The starting design is a nanobody of 118 residues that sets all three of its binding loops, the CDRs, against a RING-type E3 ubiquitin transferase from the Pentapetalae group of plants. The target sequence may be just one domain of that protein.

Target: MNNPGTLATKQVGEKGLSVSELEKLPKVTGKELLLGTDCAVCLEEVGAEQPARMVPGCNHGFHLECADTWLSEHPICPVCRAKLEPMLFDPSDVNP

Starting design: EVQLVESGGGLVQPGGSLRLSCAASDYTFEYYDMGWYRQAPGKGREFVAAISVAGFTKYADSVKGRFTISRDNSKNTVYLQMNSLRAEDTAVYYCAALDNYNLSPAYWGQGTQVTVSS

Modelled complex:
Amino acid sequence: MNNPGTLATKQVGEKGLSVSELEKLPKVTGKELLLGTDCAVCLEEVGAEQPARMVPGCNHGFHLECADTWLSEHPICPVCRAKLEPMLFDPSDVNP
Amino acid sequence: EVQLVESGGGLVQPGGSLRLSCAASDYTFEYYDMGWYRQAPGKGREFVAAISVAGFTKYADSVKGRFTISRDNSKNTVYLQMNSLRAEDTAVYYCAALDNYNLSPAYWGQGTQVTVSS
């Protein structure tokens, strides 16, 4: 049923991110979340020194564990609902 | 735009139970944090309960232990089970889809009346 080969990472919307894909996402702390510190996954604020993760492209942020758990099942930003695609790991593609 | 329709309100005796439902028209429902709010006559709208996209829940202190929020993404529906109802729970209850950016209500239902006879 799986589509082995190069297409696994391009099936965004059907599967979440792999462990290796999650490790490529920015790891920051709550003070670095310039767009806001409310975590949509757990409904609690991300403290200034708490580990956090940002979604590439939109830069919305969440607690580290919340982001990794959610994105492992849903490759979509919990805030803006943008799908995480392979090119989101390319900094040159951040400007709309 | 999310359209929300509440149901299940009514008249109930103190100590009784009601289950509110809120049906959403939007197939992206599973990506919204959802909440219940209430407004008694002459008062402001107050937070009751919320449930996140991941199933985490939060409750106002006044309802904690008596009310339970839940969601069924396959039915695009959020529920509020209200047990041990009291006269002070009398209000119009509103379902809300939250702006996941700041966790504040972005879309509201029309409301459903809950009346607990004293």

Residues are numbered sequentially along each chain, not by an antibody scheme. All structures here are computed, and every change in binding is a prediction rather than a measurement.

In CDR1, the binder's Tyr31 lies against the target's Trp70, Ile76 and Arg81, and its backbone hydrogen-bonds to Arg81. Binder Tyr32 also meets Arg81, while Asp33 rests on target Leu43. In CDR2, Ser52 hydrogen-bonds to the backbone of target Val41, Val53 touches Trp70, and Phe56 covers Val41 and Cys42. In CDR3, Asn100 hydrogen-bonds to the backbone of target Pro78, Tyr101 reaches Leu35, His60 and Val79, and Leu103 sits against Asp38, Ala40 and Leu43. Each mutant is made from the best design so far and compared with it.

Does combining D33I, A50Y, V53I and N100F hurt or help binding? It is predicted to hurt badly, and the mutant cannot be placed reliably on the target. Phenylalanine lacks the amide with which binder Asn100 can bond to target Pro78, and the replacements at 33 and 50 put greasier or larger groups beside target Leu43. Either could matter, but their effects cannot be separated.

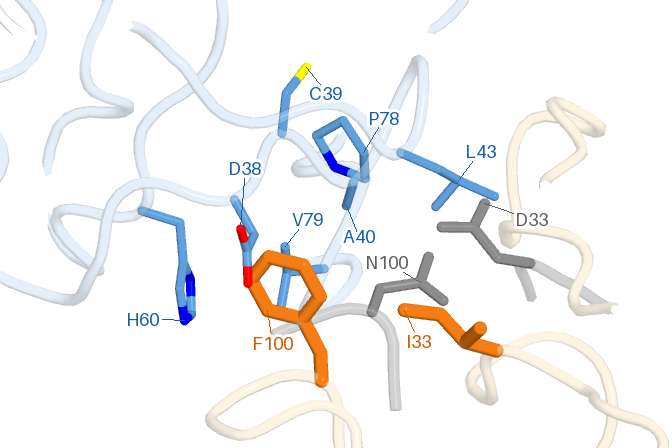
N100F and D33I near target Ala40, Leu43, Pro78 and Val79, with old side chains in gray, new ones in orange and target residues in blue. Throughout, dashed lines are the polar contacts of just the one model drawn; the discussion ignores those that don't recur across predictions.

Does K58Y favour binding or disfavour it? It strongly disfavours it in the prediction, leaving no dependable pose. The binder's Lys58 only grazes the target's Leu43 and Glu44, so its contacts hardly explain such a loss. Perhaps a flexible, positive side chain suits the neighbourhood of acidic Glu44 better than a rigid ring does.

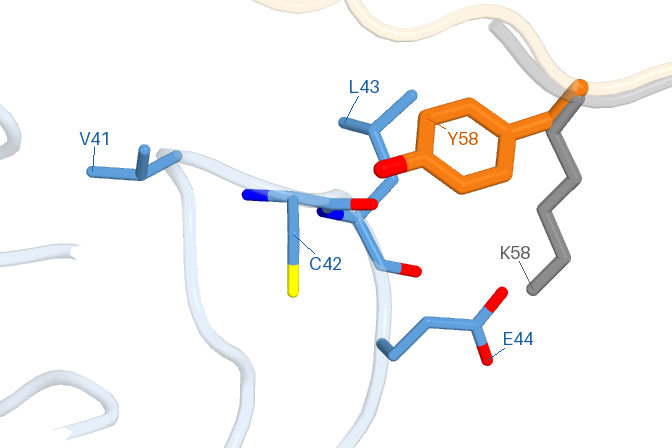
K58Y laid onto the earlier design's pose, near target Leu43 and Glu44.

What verdict describes the predicted effect of E30Q, Y31N, Y32M and F56V together? Decline, and a large one, with no trustworthy complex. Binder Glu30 has no lasting contact, but the other replacements strip aromatic rings from target Trp70, Ile76, Arg81, Val41 and Cys42. Losing so much cover at once is a plausible cause.

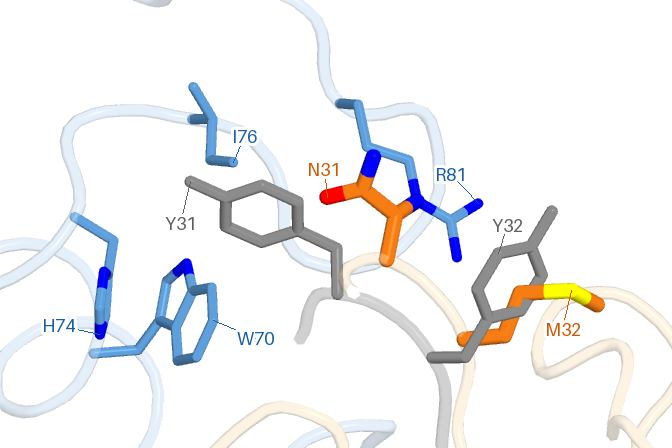
Y31N and Y32M near target Trp70, Ile76 and Arg81.

Would passing over the mutant with S52T, T57Q, K58Y and Y101V mean missing a better binder? No, predicted binding falls steeply and the pose is uncertain. The mutant alters binder Ser52, which bonds to target Val41, and shortens the side chain at 101 that reaches Leu35, His60 and Val79. It also contains K58Y, which is very damaging alone, so it says little about the other replacements.

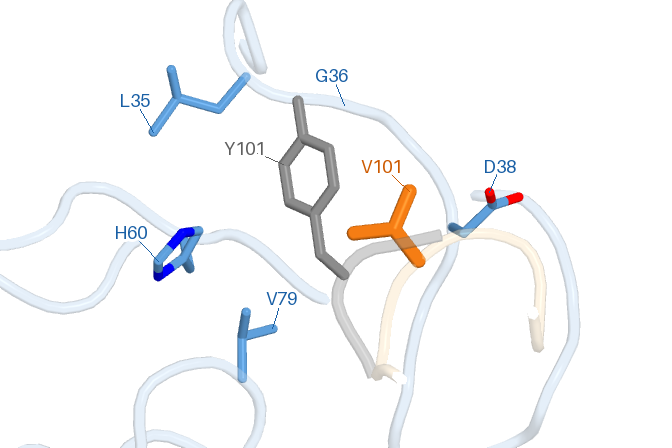
Y101V laid onto the earlier design's pose, near target Leu35, His60 and Val79.

Do A50I, I51V, F56W and L103W together hurt or help? They hurt greatly in the model, which finds no convincing placement. Binder Ala50 and Ile51 only brush target Leu43, while Phe56 and Leu103 already lie against the target loop running from Asp38 to Leu43. Two tryptophans and an isoleucine may be more bulk than this space accepts.

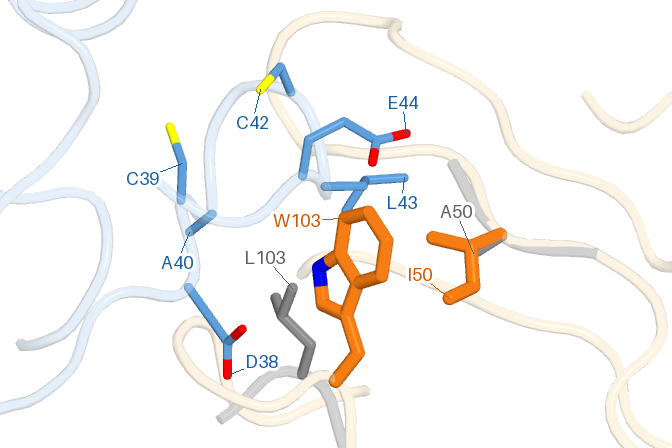
L103W and A50I laid onto the earlier design's pose, near target Asp38, Ala40 and Leu43.

Does the pair Y31S and D33E favour binding or disfavour it? It is expected to disfavour it heavily, and no clear pose emerges. Serine is too small to span target Trp70, Ile76 and Arg81 as the binder's tyrosine does, and glutamate extends a negative charge further beside nonpolar Leu43. Either or both could be responsible.

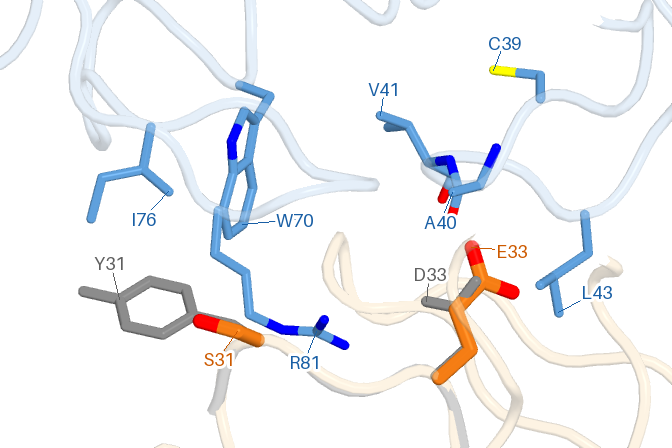
Y31S and D33E laid onto the earlier design's pose, near target Leu43, Trp70, Ile76 and Arg81.

What does Y101L do to predicted binding? Improvement, and this mutant becomes the best design so far. Binder Tyr101 touches target Leu35, His60 and Val79 and hydrogen-bonds to the backbone of Leu35, whereas leucine keeps only Val79. The shorter list of contacts does not explain the gain. A compact nonpolar side chain may simply settle more comfortably against valine.

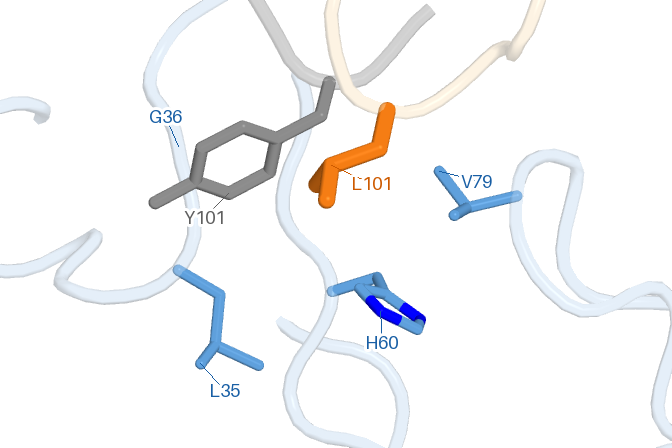
Y101L near target Leu35, His60 and Val79.

Would skipping the combination of A50M, F56V, L98W and L103H mean losing a better binder? No, it is predicted to bind far worse, without a credible pose. The binder gains bulk at 50 and 98, where it has little or no steady contact. It also loses the ring over target Val41 and Cys42 and brings a more polar side chain to Ala40 and Leu43. No single culprit can be identified.

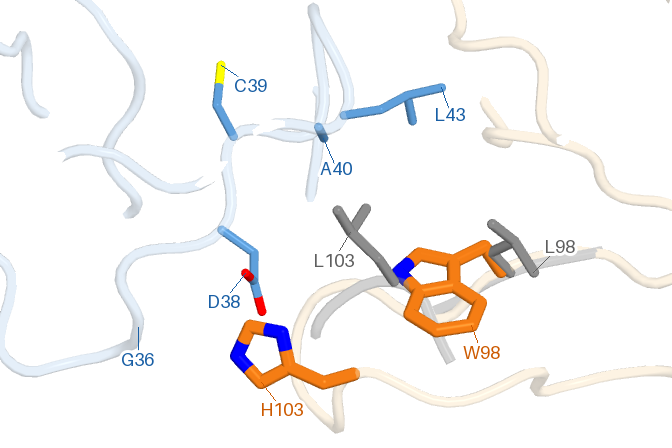
L103H and L98W laid onto the earlier design's pose, near target Asp38, Ala40 and Leu43.

Does K58P hurt or help? It hurts predicted binding. In the best design so far, binder Lys58 rests on target Leu43, and proline does too, so the contacts leave the loss unexplained. Proline restricts the backbone and, like tyrosine before it, removes a positive charge and a flexible chain, which suggests that one of those properties is useful here.

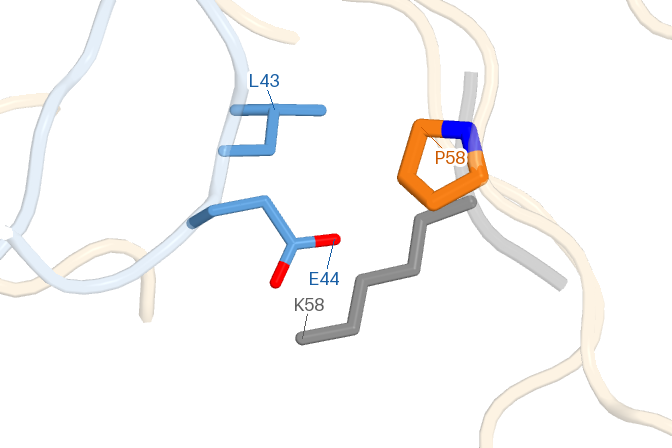
K58P near target Leu43 and Glu44.

Do Y31L and V53I together favour binding or disfavour it? They favour it in the prediction, and both are carried forward. Binder Leu31 preserves the contacts with target Trp70, Ile76 and Arg81, including the hydrogen bond from its own backbone. Ile53, one carbon larger than valine, stays on Trp70 and also reaches Pro78. Fuller coverage of this nonpolar patch is a likely reason, though neither replacement is tested alone.

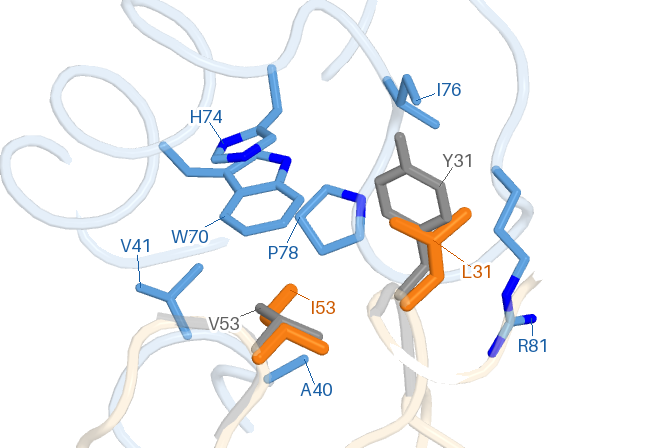
Y31L and V53I near target Trp70, Ile76, Pro78 and Arg81.

What verdict sums up the predicted change from T28D with D33N? None, or nearly none, so neither is adopted here. Where binder Thr28 has no stable partner, aspartate forms a salt bridge with target Arg81. Asn33 stays on target Leu43 and hydrogen-bonds to the backbone of Ala40, but positions 33 and 103 both lose their packing on Ala40. The gains and losses may cancel.

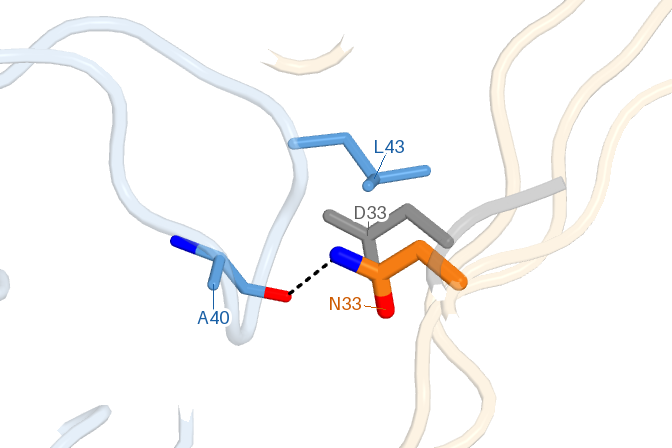
D33N near target Ala40 and Leu43.

Would leaving out L101R mean missing a better binder? No, predicted binding declines. The binder's arginine touches target Val79 just as leucine does, but finds no partner for its charge. Since leucine also outperforms tyrosine, this position seems to prefer a moderately sized side chain without a polar tip.

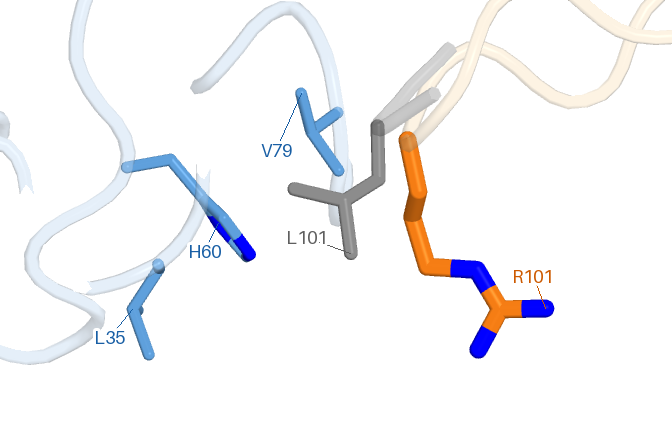
L101R near target Leu35, His60 and Val79.

Does the set D33S, L101I, N102G and L103V hurt or help? It hurts severely in the prediction, and the binder has no well-defined place on the target. Binder positions 33 and 103, both against target Ala40 and Leu43, shrink, while the side chain on Val79 changes shape. Glycine at 102, where asparagine only skims target Asp38, could also loosen CDR3. These possibilities remain entangled.

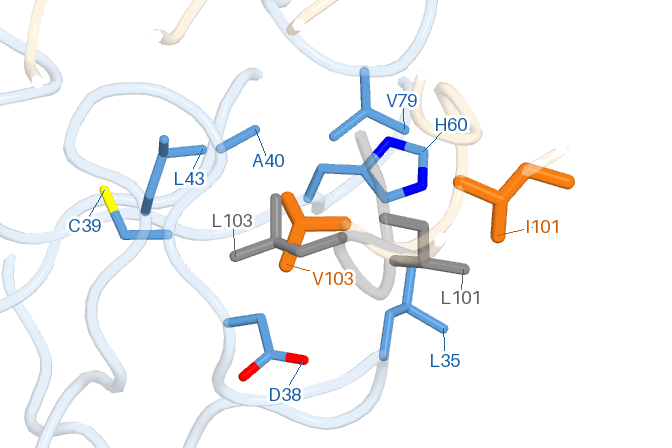
L103V and L101I near target Asp38, Ala40, Leu43 and Val79.

Do T28D, L31Y, Y32R and F56Y together favour binding or disfavour it? They favour it in the model, and the mutant becomes the best design so far. Binder Asp28 lies against target Arg81 and forms a salt bridge, while Arg32 gives up the contact that Tyr32 makes there. The restored Tyr31 covers Trp70, Ile76 and Arg81, though without the backbone hydrogen bond. Tyr56 meets Val41 and Cys42 as phenylalanine does. The gain belongs to the set as a whole.

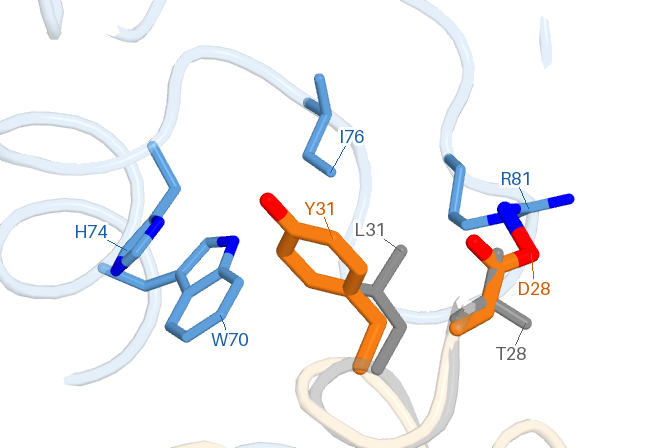
L31Y and T28D near target Trp70, Ile76 and Arg81.

What is the predicted consequence of D28T? None to speak of, and Asp28 stays. The binder's threonine trades the salt bridge and packing against target Arg81 for a hydrogen bond to the same residue. A neutral polar partner apparently serves about as well, so the salt bridge is unlikely to account for the previous gain by itself.

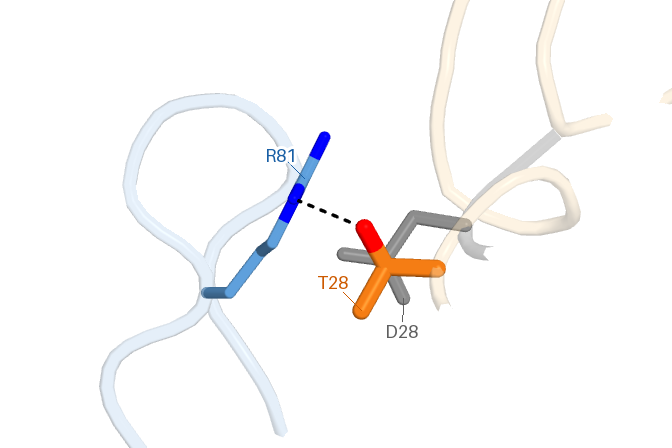
D28T near target Arg81.

Would setting T57S aside mean missing a better binder? No, it is expected to bind about the same, and Thr57 remains. Both side chains at this binder position make only glancing contact with target Leu43, so the lost methyl group probably contributes little.

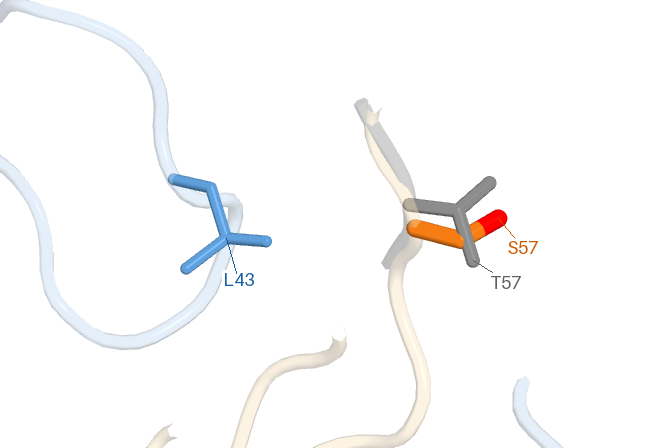
T57S near target Leu43.

The best design overall carries T28D, Y32R, V53I, F56Y and Y101L, with tyrosine back at position 31. It is predicted to bind far better than the starting design, and its interface is modelled with confidence.

Final design: EVQLVESGGGLVQPGGSLRLSCAASDYDFEYRDMGWYRQAPGKGREFVAAISIAGYTKYADSVKGRFTISRDNSKNTVYLQMNSLRAEDTAVYYCAALDNLNLSPAYWGQGTQVTVSS

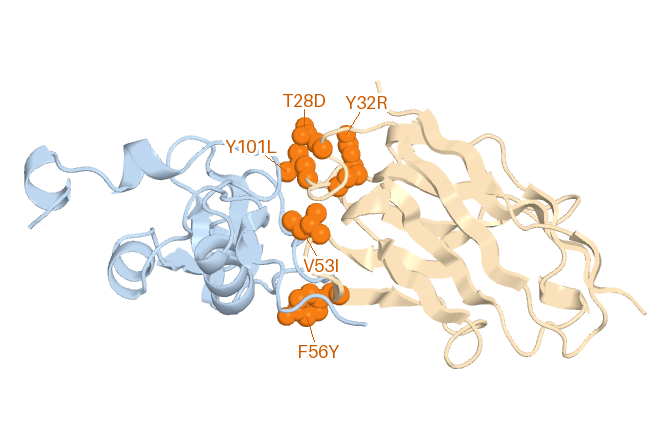
The final complex, with the target in pale blue, the binder in pale orange and side chains that differ from the start as orange spheres.

The predictions favour a binder that covers two largely nonpolar stretches of this target. On Trp70, Ile76, Pro78 and Val79, they favour tyrosine or leucine at binder position 31, isoleucine at 53 and leucine at 101. Of these, only Leu101 is supported by single replacements. Target Arg81, at the edge, accepts either aspartate or threonine at binder position 28.

Along the target loop from Asp38 to Leu43, the favoured designs keep an aromatic ring at binder position 56, leucine at 103 and aspartate at 33. They also retain Ser52 and Asn100, small polar residues that hydrogen-bond to the target backbone at Val41 and Pro78, although neither is varied alone.

The predictions argue against arginine at binder position 101 and against tyrosine or proline in place of Lys58. More tentatively, because the evidence comes from combined replacements, they discourage shrinking positions 31, 56 and 103 or crowding target Leu43 with bulk. They favour side chains that fit the surface, and an added hydrogen bond or salt bridge does not necessarily improve predicted binding.